Engineer: This site on a bacterial glutaredoxin mixes exposed rings, open backbone and charged side chains, so a binder has to cover greasy surface while satisfying the polar groups beside it.

The target is: MPAAVSIYTTPWCPYCHRAKALLSRKGVSFDEINVEGRYDLRRWLSSTSGQDTVPQVFINNQPVGGYSDISNLDRSGKLDAKLSEPPPADLPALPR

The starting minibinder, 63 residues long, is: MSRAERQREVERKLALLEKYSDGQGDDEFLRIARKVRRRERLSDDELAFMLEWIEIVEEIEAQ

In silico complex, binder last:
């Protein structure tokens, strides 16, 4: 069973487009959450991920960073491994 | 494309690019955009960044 993947984005975000393209190229389904105008959700993202920016990618509810971070994971071969980890039982929903 | 042609393309597209916001990459984009408005010559790396930005924005626009 493939990992559960979520990505937090805004509509006008060039690197959000790149992050989605990378995930799509891996053949994974992902849940996209638009944070435009959602200042409460952006605060949660910043607190949880340690980064103030979009995109923010979560794999099995663990923050793995933005586009530069998943691109680095991909170049090192670690992204494929993370995307293949099955989700834990009863994985809670991330905020929307 | 020559260096001069690449920089002219960035100059032509700057207003379009400024409509797009992103958390990651914004600081670098804004730094380079300021150089363009001042008519400063961009380095090869700065041109590559902005041409990638153009490519992404045009992909978004095509959807």
């Amino acid at each position: 069973m493939p990992a559960a993947v979520s990505i937090y984005t805004t509509p006008w975000c060039p690197y959000c487009h790149r992050a989605k393209a990378l995930l799509s190229r891996k053949g994974v389904s992902f849940d996209e959450i638009n944070v435009e105008g959602r200042y409460d959700l952006r605060r949660w993202l910043s607190s949880t991920s340690g980064q103030d920016t979009v995109p923010q990618v979560f794999i099995n509810n663990q923050p793995v960073g933005g586009y530069s971070d998943i691109s680095n994971l991909d170049r090192s071969g670690k992204l494929d491994a993370k995307l293949s980890e099955p989700p834990p039982a009863d994985l809670p929903a991330l905020p929307r | 494309m020559s260096r001069a042609e690449r920089q002219r393309e960035v100059e032509r597209k700057l207003a379009l690019l400024e409509k797009y916001s992103d958390g990651q990459g914004d600081d670098e984009f804004l730094r380079i955009a300021r150089k363009v408005r001042r008519r400063e010559r961009l380095s090869d790396d700065e041109l590559a960044f902005m041409l990638e930005w153009i490519e992404i924005v045009e992909e978004i626009e095509a959807q």

Analyst: In the model, a binder loop containing Y20, S21 and Q24 meets the target around W12, Y15 and V54, while the binder's third helix lies against target P14, Y15, H17 and R18. All structures and binding effects here are computed, and none has been tested experimentally. Each step mutates the running best, which is the starting design until a mutation improves on it.

Engineer: Were the binder to carry G23I, how would it fare?

Analyst: Likely far worse. Binder G23 is a loop residue that only grazes target T53 and V54, and with isoleucine the binder has no reliable placement. A branched side chain may crowd the loop or restrict its shape.

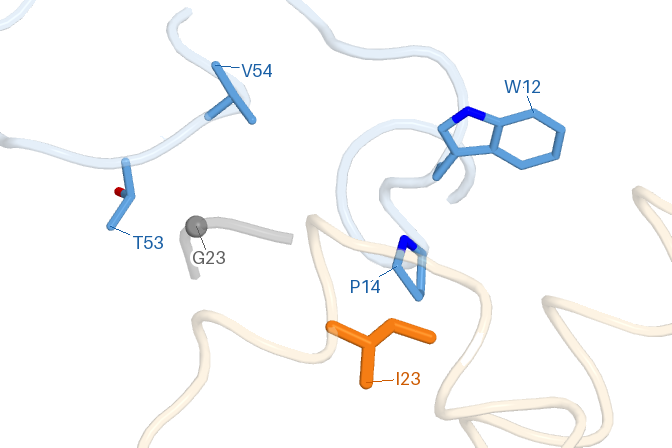
G23I is laid onto the earlier pose, with the old residue gray, the new one orange, and target W12, P14, T53 and V54 blue. In every panel, a dashed line is a polar contact in that particular model; some don't hold up in repeat predictions, and the text doesn't count them.

Engineer: What happens to affinity when G23M is introduced?

Analyst: Predicted affinity falls sharply, and the model cannot settle on a complex. Methionine is flexible and unbranched, so branching alone is not the explanation. The spot beside target T53 and V54 may need glycine's small size or backbone freedom.

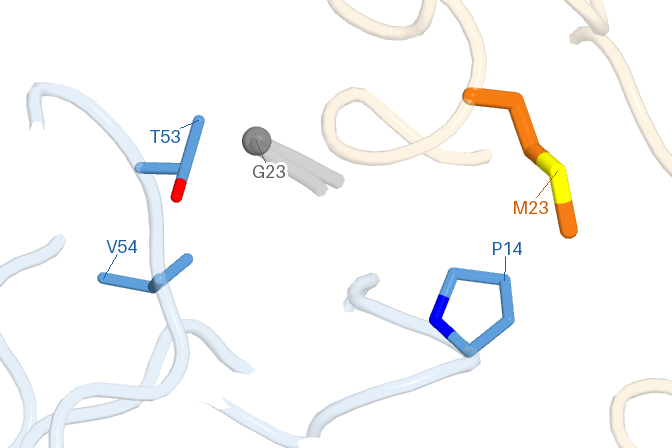
G23M is laid onto the earlier pose beside target P14, T53 and V54.

Engineer: If we make Y20W, do we lose affinity?

Analyst: Yes, a large loss is predicted. Binder Y20 rests against target W12 and P14, whereas tryptophan leaves the binding mode uncertain. Its larger double ring may not fit that surface.

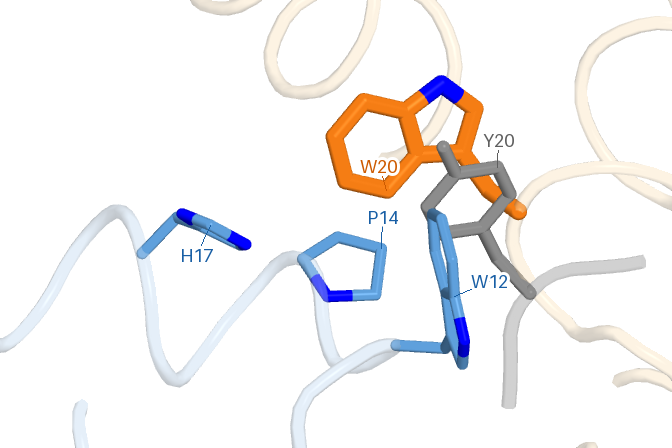
Y20W is shown with target W12, P14 and H17.

Engineer: Does the I60W variant outperform the running best?

Analyst: No, it is predicted to underperform badly. Binder I60, near the end of the third helix, leans on target H17. No dependable complex emerges with tryptophan, perhaps because it is too bulky there.

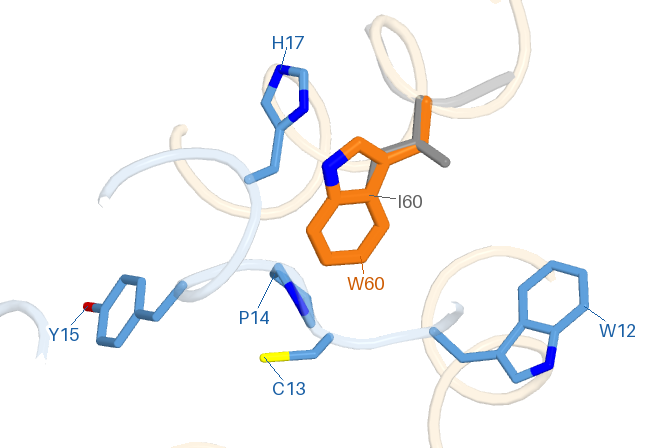
I60W is overlaid on the earlier pose near target P14, Y15 and H17.

Engineer: Does Q24Y render the binder less effective?

Analyst: Yes, less effective in the prediction. Binder Q24 lies against target Y15 and hydrogen bonds backbone to backbone with V54, as well as to the backbone of Y67 and S68 and the S68 side chain. Tyrosine gives up those bonds and instead touches target T10, V35, R42 and V54, while binder E52 gains contact with Y15. The new packing apparently does not repay the lost polar network.

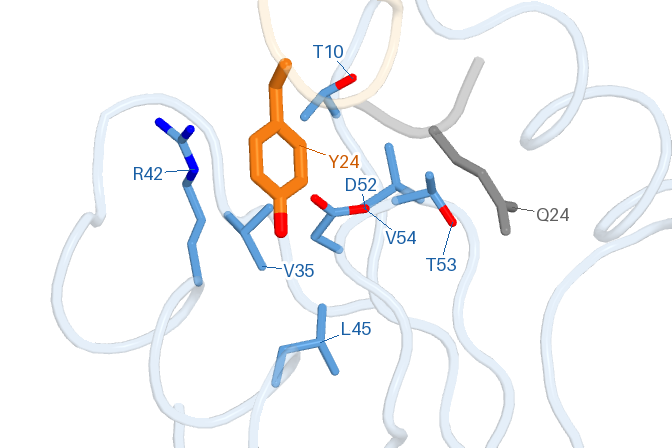
Q24Y is shown with the old binder laid onto the new pose, near target T10, V35, R42 and V54.

Engineer: How does E59Q compare with the running best?

Analyst: It is expected to fare much worse. Binder E59, on the third helix, hydrogen bonds to target H17 and forms a salt bridge with R18. Glutamine can still hydrogen bond, yet the variant has no clear docking position, which suggests the charge matters.

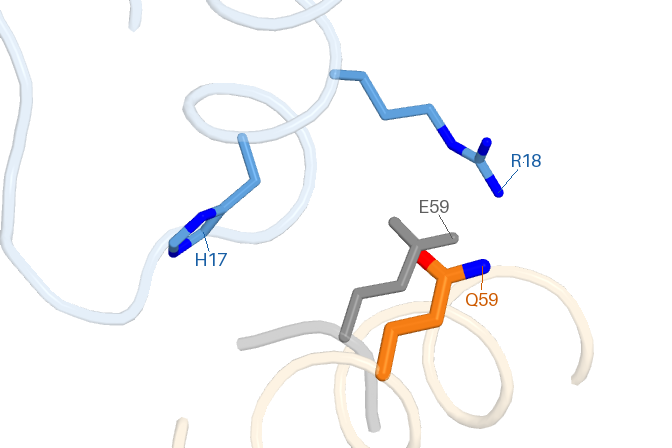
E59Q is shown with target H17 and R18.

Engineer: How would a binder carrying E59L fare?

Analyst: Likely far worse, with no trustworthy pose. Leucine can supply neither the hydrogen bond to target H17 nor the salt bridge to R18, so the result fits a preference for an acid.

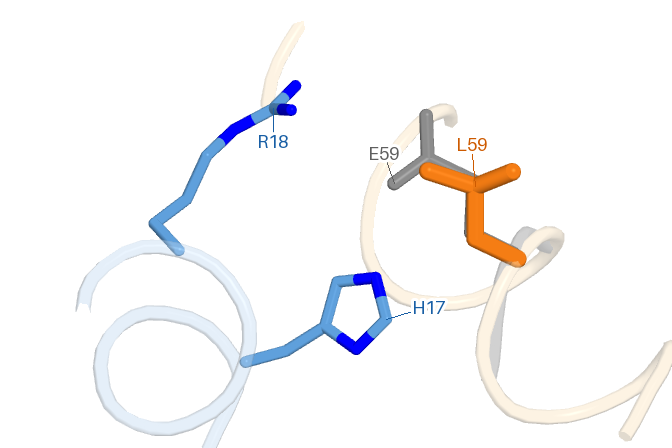
E59L is laid onto the earlier pose beside target H17 and R18.

Engineer: What does I56L do to affinity?

Analyst: Computed affinity drops steeply. Binder I56 sits at the middle of the helix's contact face, touching target P14, Y15, H17 and R18. Leucine is equally large and greasy but yields no secure placement, so the position of the branch probably matters.

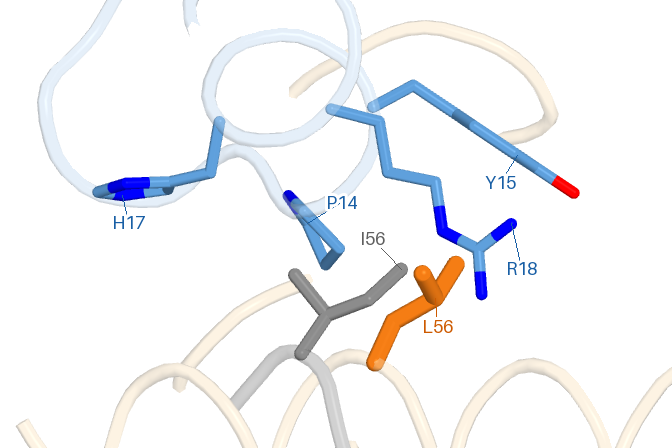
I56L is shown among target P14, Y15, H17 and R18.

Engineer: Do we lose affinity with W53I?

Analyst: Yes, a great deal, by prediction. Binder W53, on the same helix, covers target P14 and Y15, and with isoleucine the complex is poorly defined. A broad aromatic face suits proline and tyrosine rings, and a smaller aliphatic group likely cannot replace it.

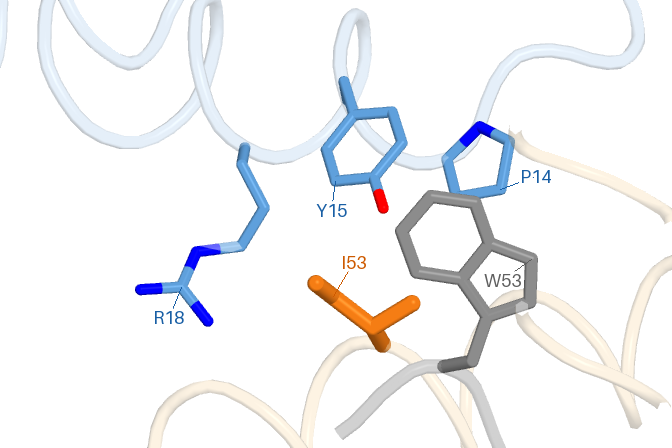
W53I is shown with target P14, Y15 and R18.

Engineer: Does I56Q bind better than the running best?

Analyst: No, it is modelled as far weaker, without a settled binding mode. Glutamine puts a polar amide where isoleucine nestles against target P14 and Y15. Taken with leucine, this suggests the position needs both nonpolar character and a particular shape.

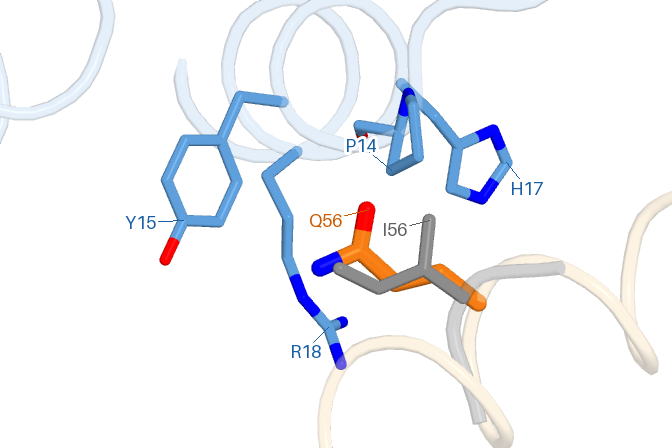
I56Q is overlaid on the earlier pose among target P14, Y15, H17 and R18.

Engineer: Does Q24P make the binder less effective?

Analyst: Yes, it is predicted to be much less effective, and its placement is unreliable. Proline lacks a backbone NH and a polar side chain, so it probably cannot reproduce glutamine's bonds to target V54, Y67 and S68.

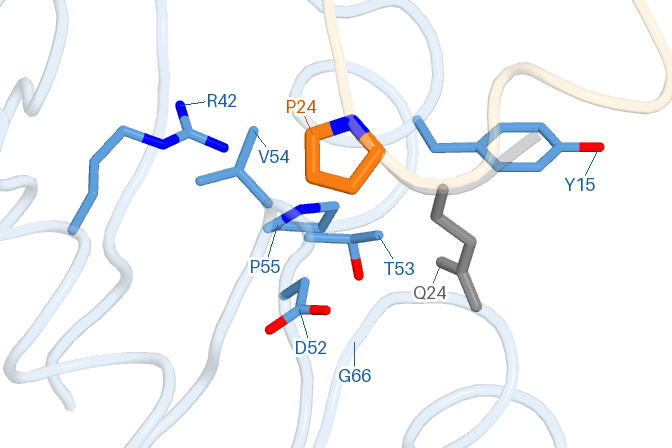
Q24P is laid onto the earlier pose near target Y15, V54, P55 and G66.

Engineer: How does Y20E fare?

Analyst: Far worse, in the model. The ring that meets target W12 and P14 is gone, and no convincing complex remains. A carboxylate is presumably a poor partner for those largely nonpolar surfaces.

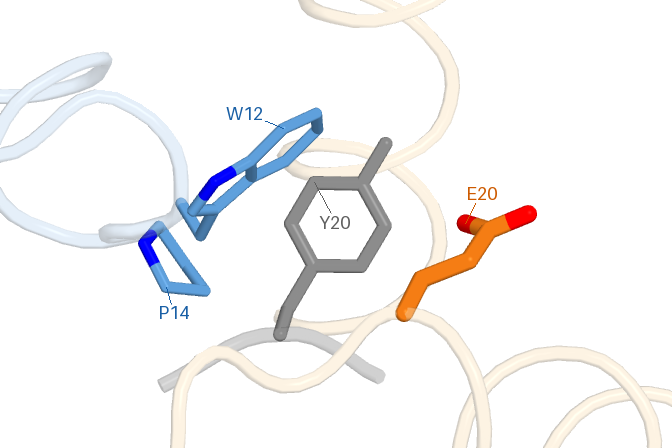
Y20E is laid onto the earlier pose beside target W12 and P14.

Engineer: Were the binder to carry E59Y, how would it compare?

Analyst: Likely much worse. Tyrosine could in principle stack with target H17 or R18, but the model finds no firm arrangement. Like glutamine and leucine it removes the negative charge, which is the simplest shared explanation.

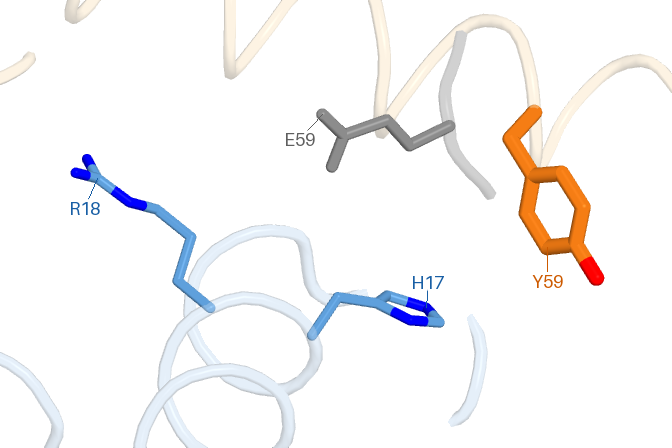
E59Y is shown with target H17 and R18.

Engineer: What happens to affinity with Q24L?

Analyst: It is predicted to fall a long way, leaving the pose in doubt. Leucine's side chain cannot hydrogen bond to target Y67 and S68 as glutamine's does, again suggesting that this spot needs a polar tip.

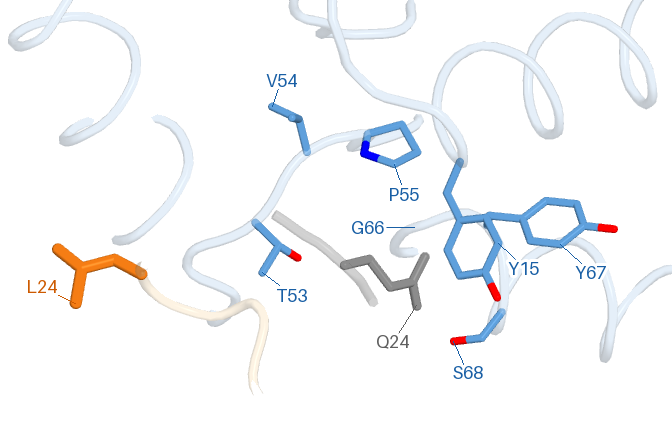
Q24L is overlaid on the earlier pose near target Y15, V54, Y67 and S68.

Engineer: If we make E55D, does it cost affinity?

Analyst: Yes, the expected cost is large. Binder E55, on the third helix, forms a salt bridge with target R18, while the aspartate variant cannot be placed with confidence. The charge is unchanged, so shorter reach or aspartate's weaker helix preference may be responsible.

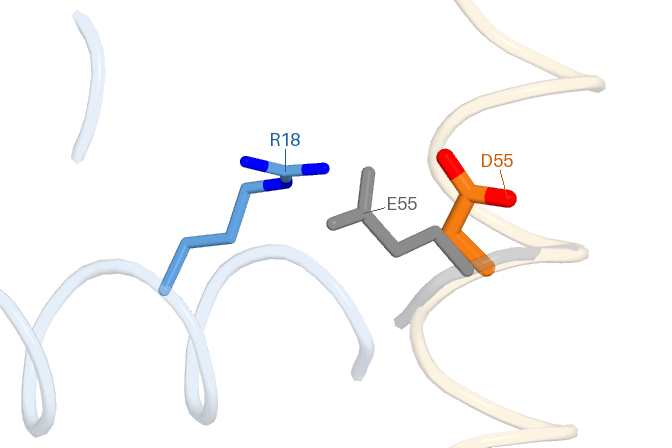
E55D is shown with target R18.

Engineer: Does the Q24E variant outperform the running best?

Analyst: Yes, by a wide predicted margin, and it becomes the running best. Binder E24 keeps the contact with target Y15 and the hydrogen bonds to V54, Y67 and S68, and now also rests against Y67. Target Y67 and S68 begin a helix, where free backbone NH groups tend to welcome a negative charge. A carboxylate of glutamine's shape plausibly strengthens the existing network.

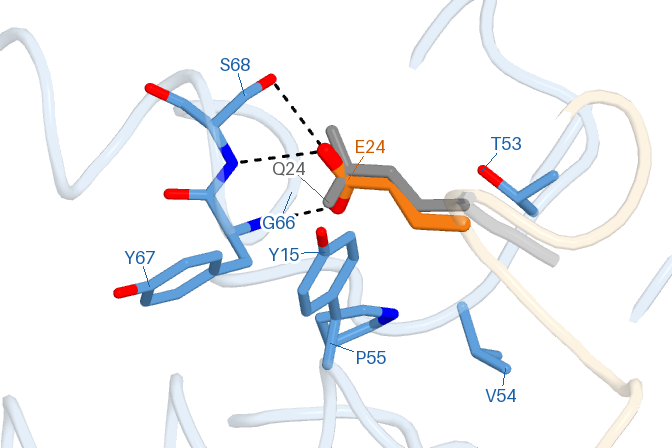
Q24E is shown with target Y15, V54, G66, Y67 and S68.

Engineer: Does adding D26L render that binder less effective?

Analyst: No, it is predicted to be more effective, so D26L joins Q24E in the running best. Position 26 is in the binder's second helix, and neither residue makes lasting contact with the target, so contacts do not explain the gain. Leucine may help by steadying that helix.

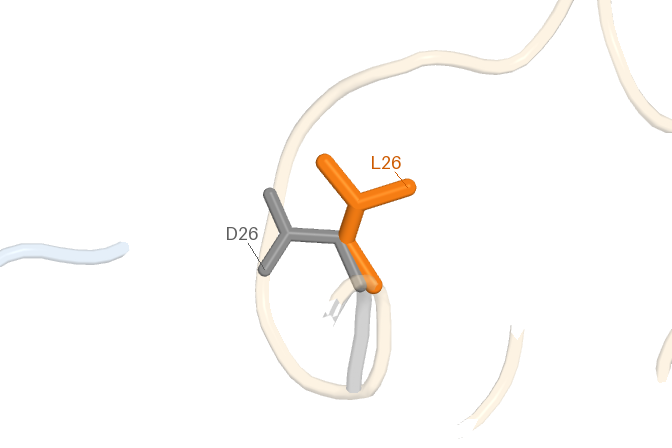
D26L is shown with no target residue close enough to be drawn.

Engineer: How does Y20F fare compared with the running best?

Analyst: It is predicted to fare worse, so tyrosine stays. Phenylalanine meets target W12 and P14 just as tyrosine does. The hydroxyl seems to contribute, though the contacts do not show how.

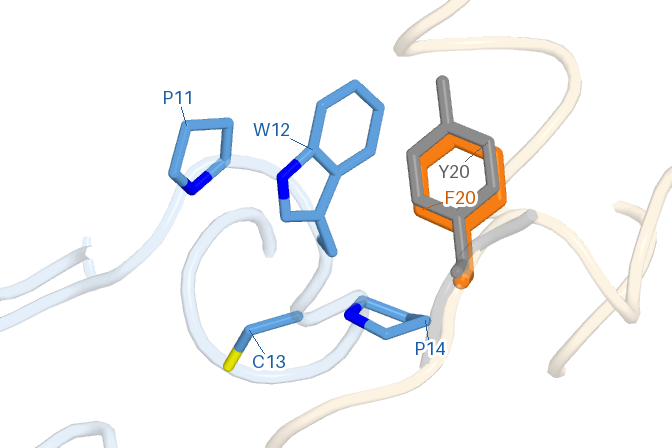
Y20F is shown with target P11, W12, C13 and P14.

Engineer: Which design is best overall?

Analyst: The one carrying Q24E and D26L, which is predicted to bind far better than the start and has a confidently modelled interface.

Its sequence is: MSRAERQREVERKLALLEKYSDGEGLDEFLRIARKVRRRERLSDDELAFMLEWIEIVEEIEAQ

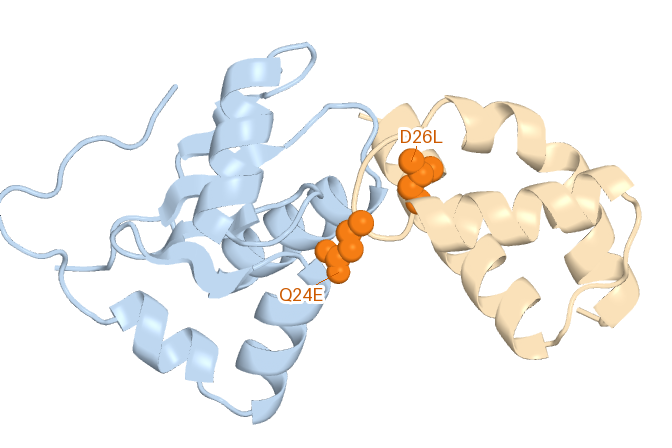
The whole final complex has the target in pale blue and the binder in pale orange, with the side chains changed by Q24E and D26L as orange spheres.

Engineer: What does this target want from a binder?

Analyst: In the binder's loop, the predictions favor glutamate at 24, facing the target helix that starts at Y67 and S68, with glycine at 23 and tyrosine at 20 against target W12 and P14. In the final model, binder S21 and D22 also bond to the backbone of target W12, and D22 pairs with target R42, though no step tests them. Away from the interface, leucine is favored over aspartate at 26.

On the third helix, they favor W53, I56 and I60 covering the target's P14, Y15 and H17, flanked by glutamates at 55 and 59. In the final model, binder E55 and the untested E52 form salt bridges with target R18, while E59 keeps only its hydrogen bond to H17.

The predictions argue against bulky side chains at binder position 23, tryptophan at 20 or 60, losing the ring at 20 or 53, and nonpolar or aromatic residues at 24. Even I56L, E55D and E59Q are strongly disfavored in the starting design, so shape, reach and charge all appear to need a close match.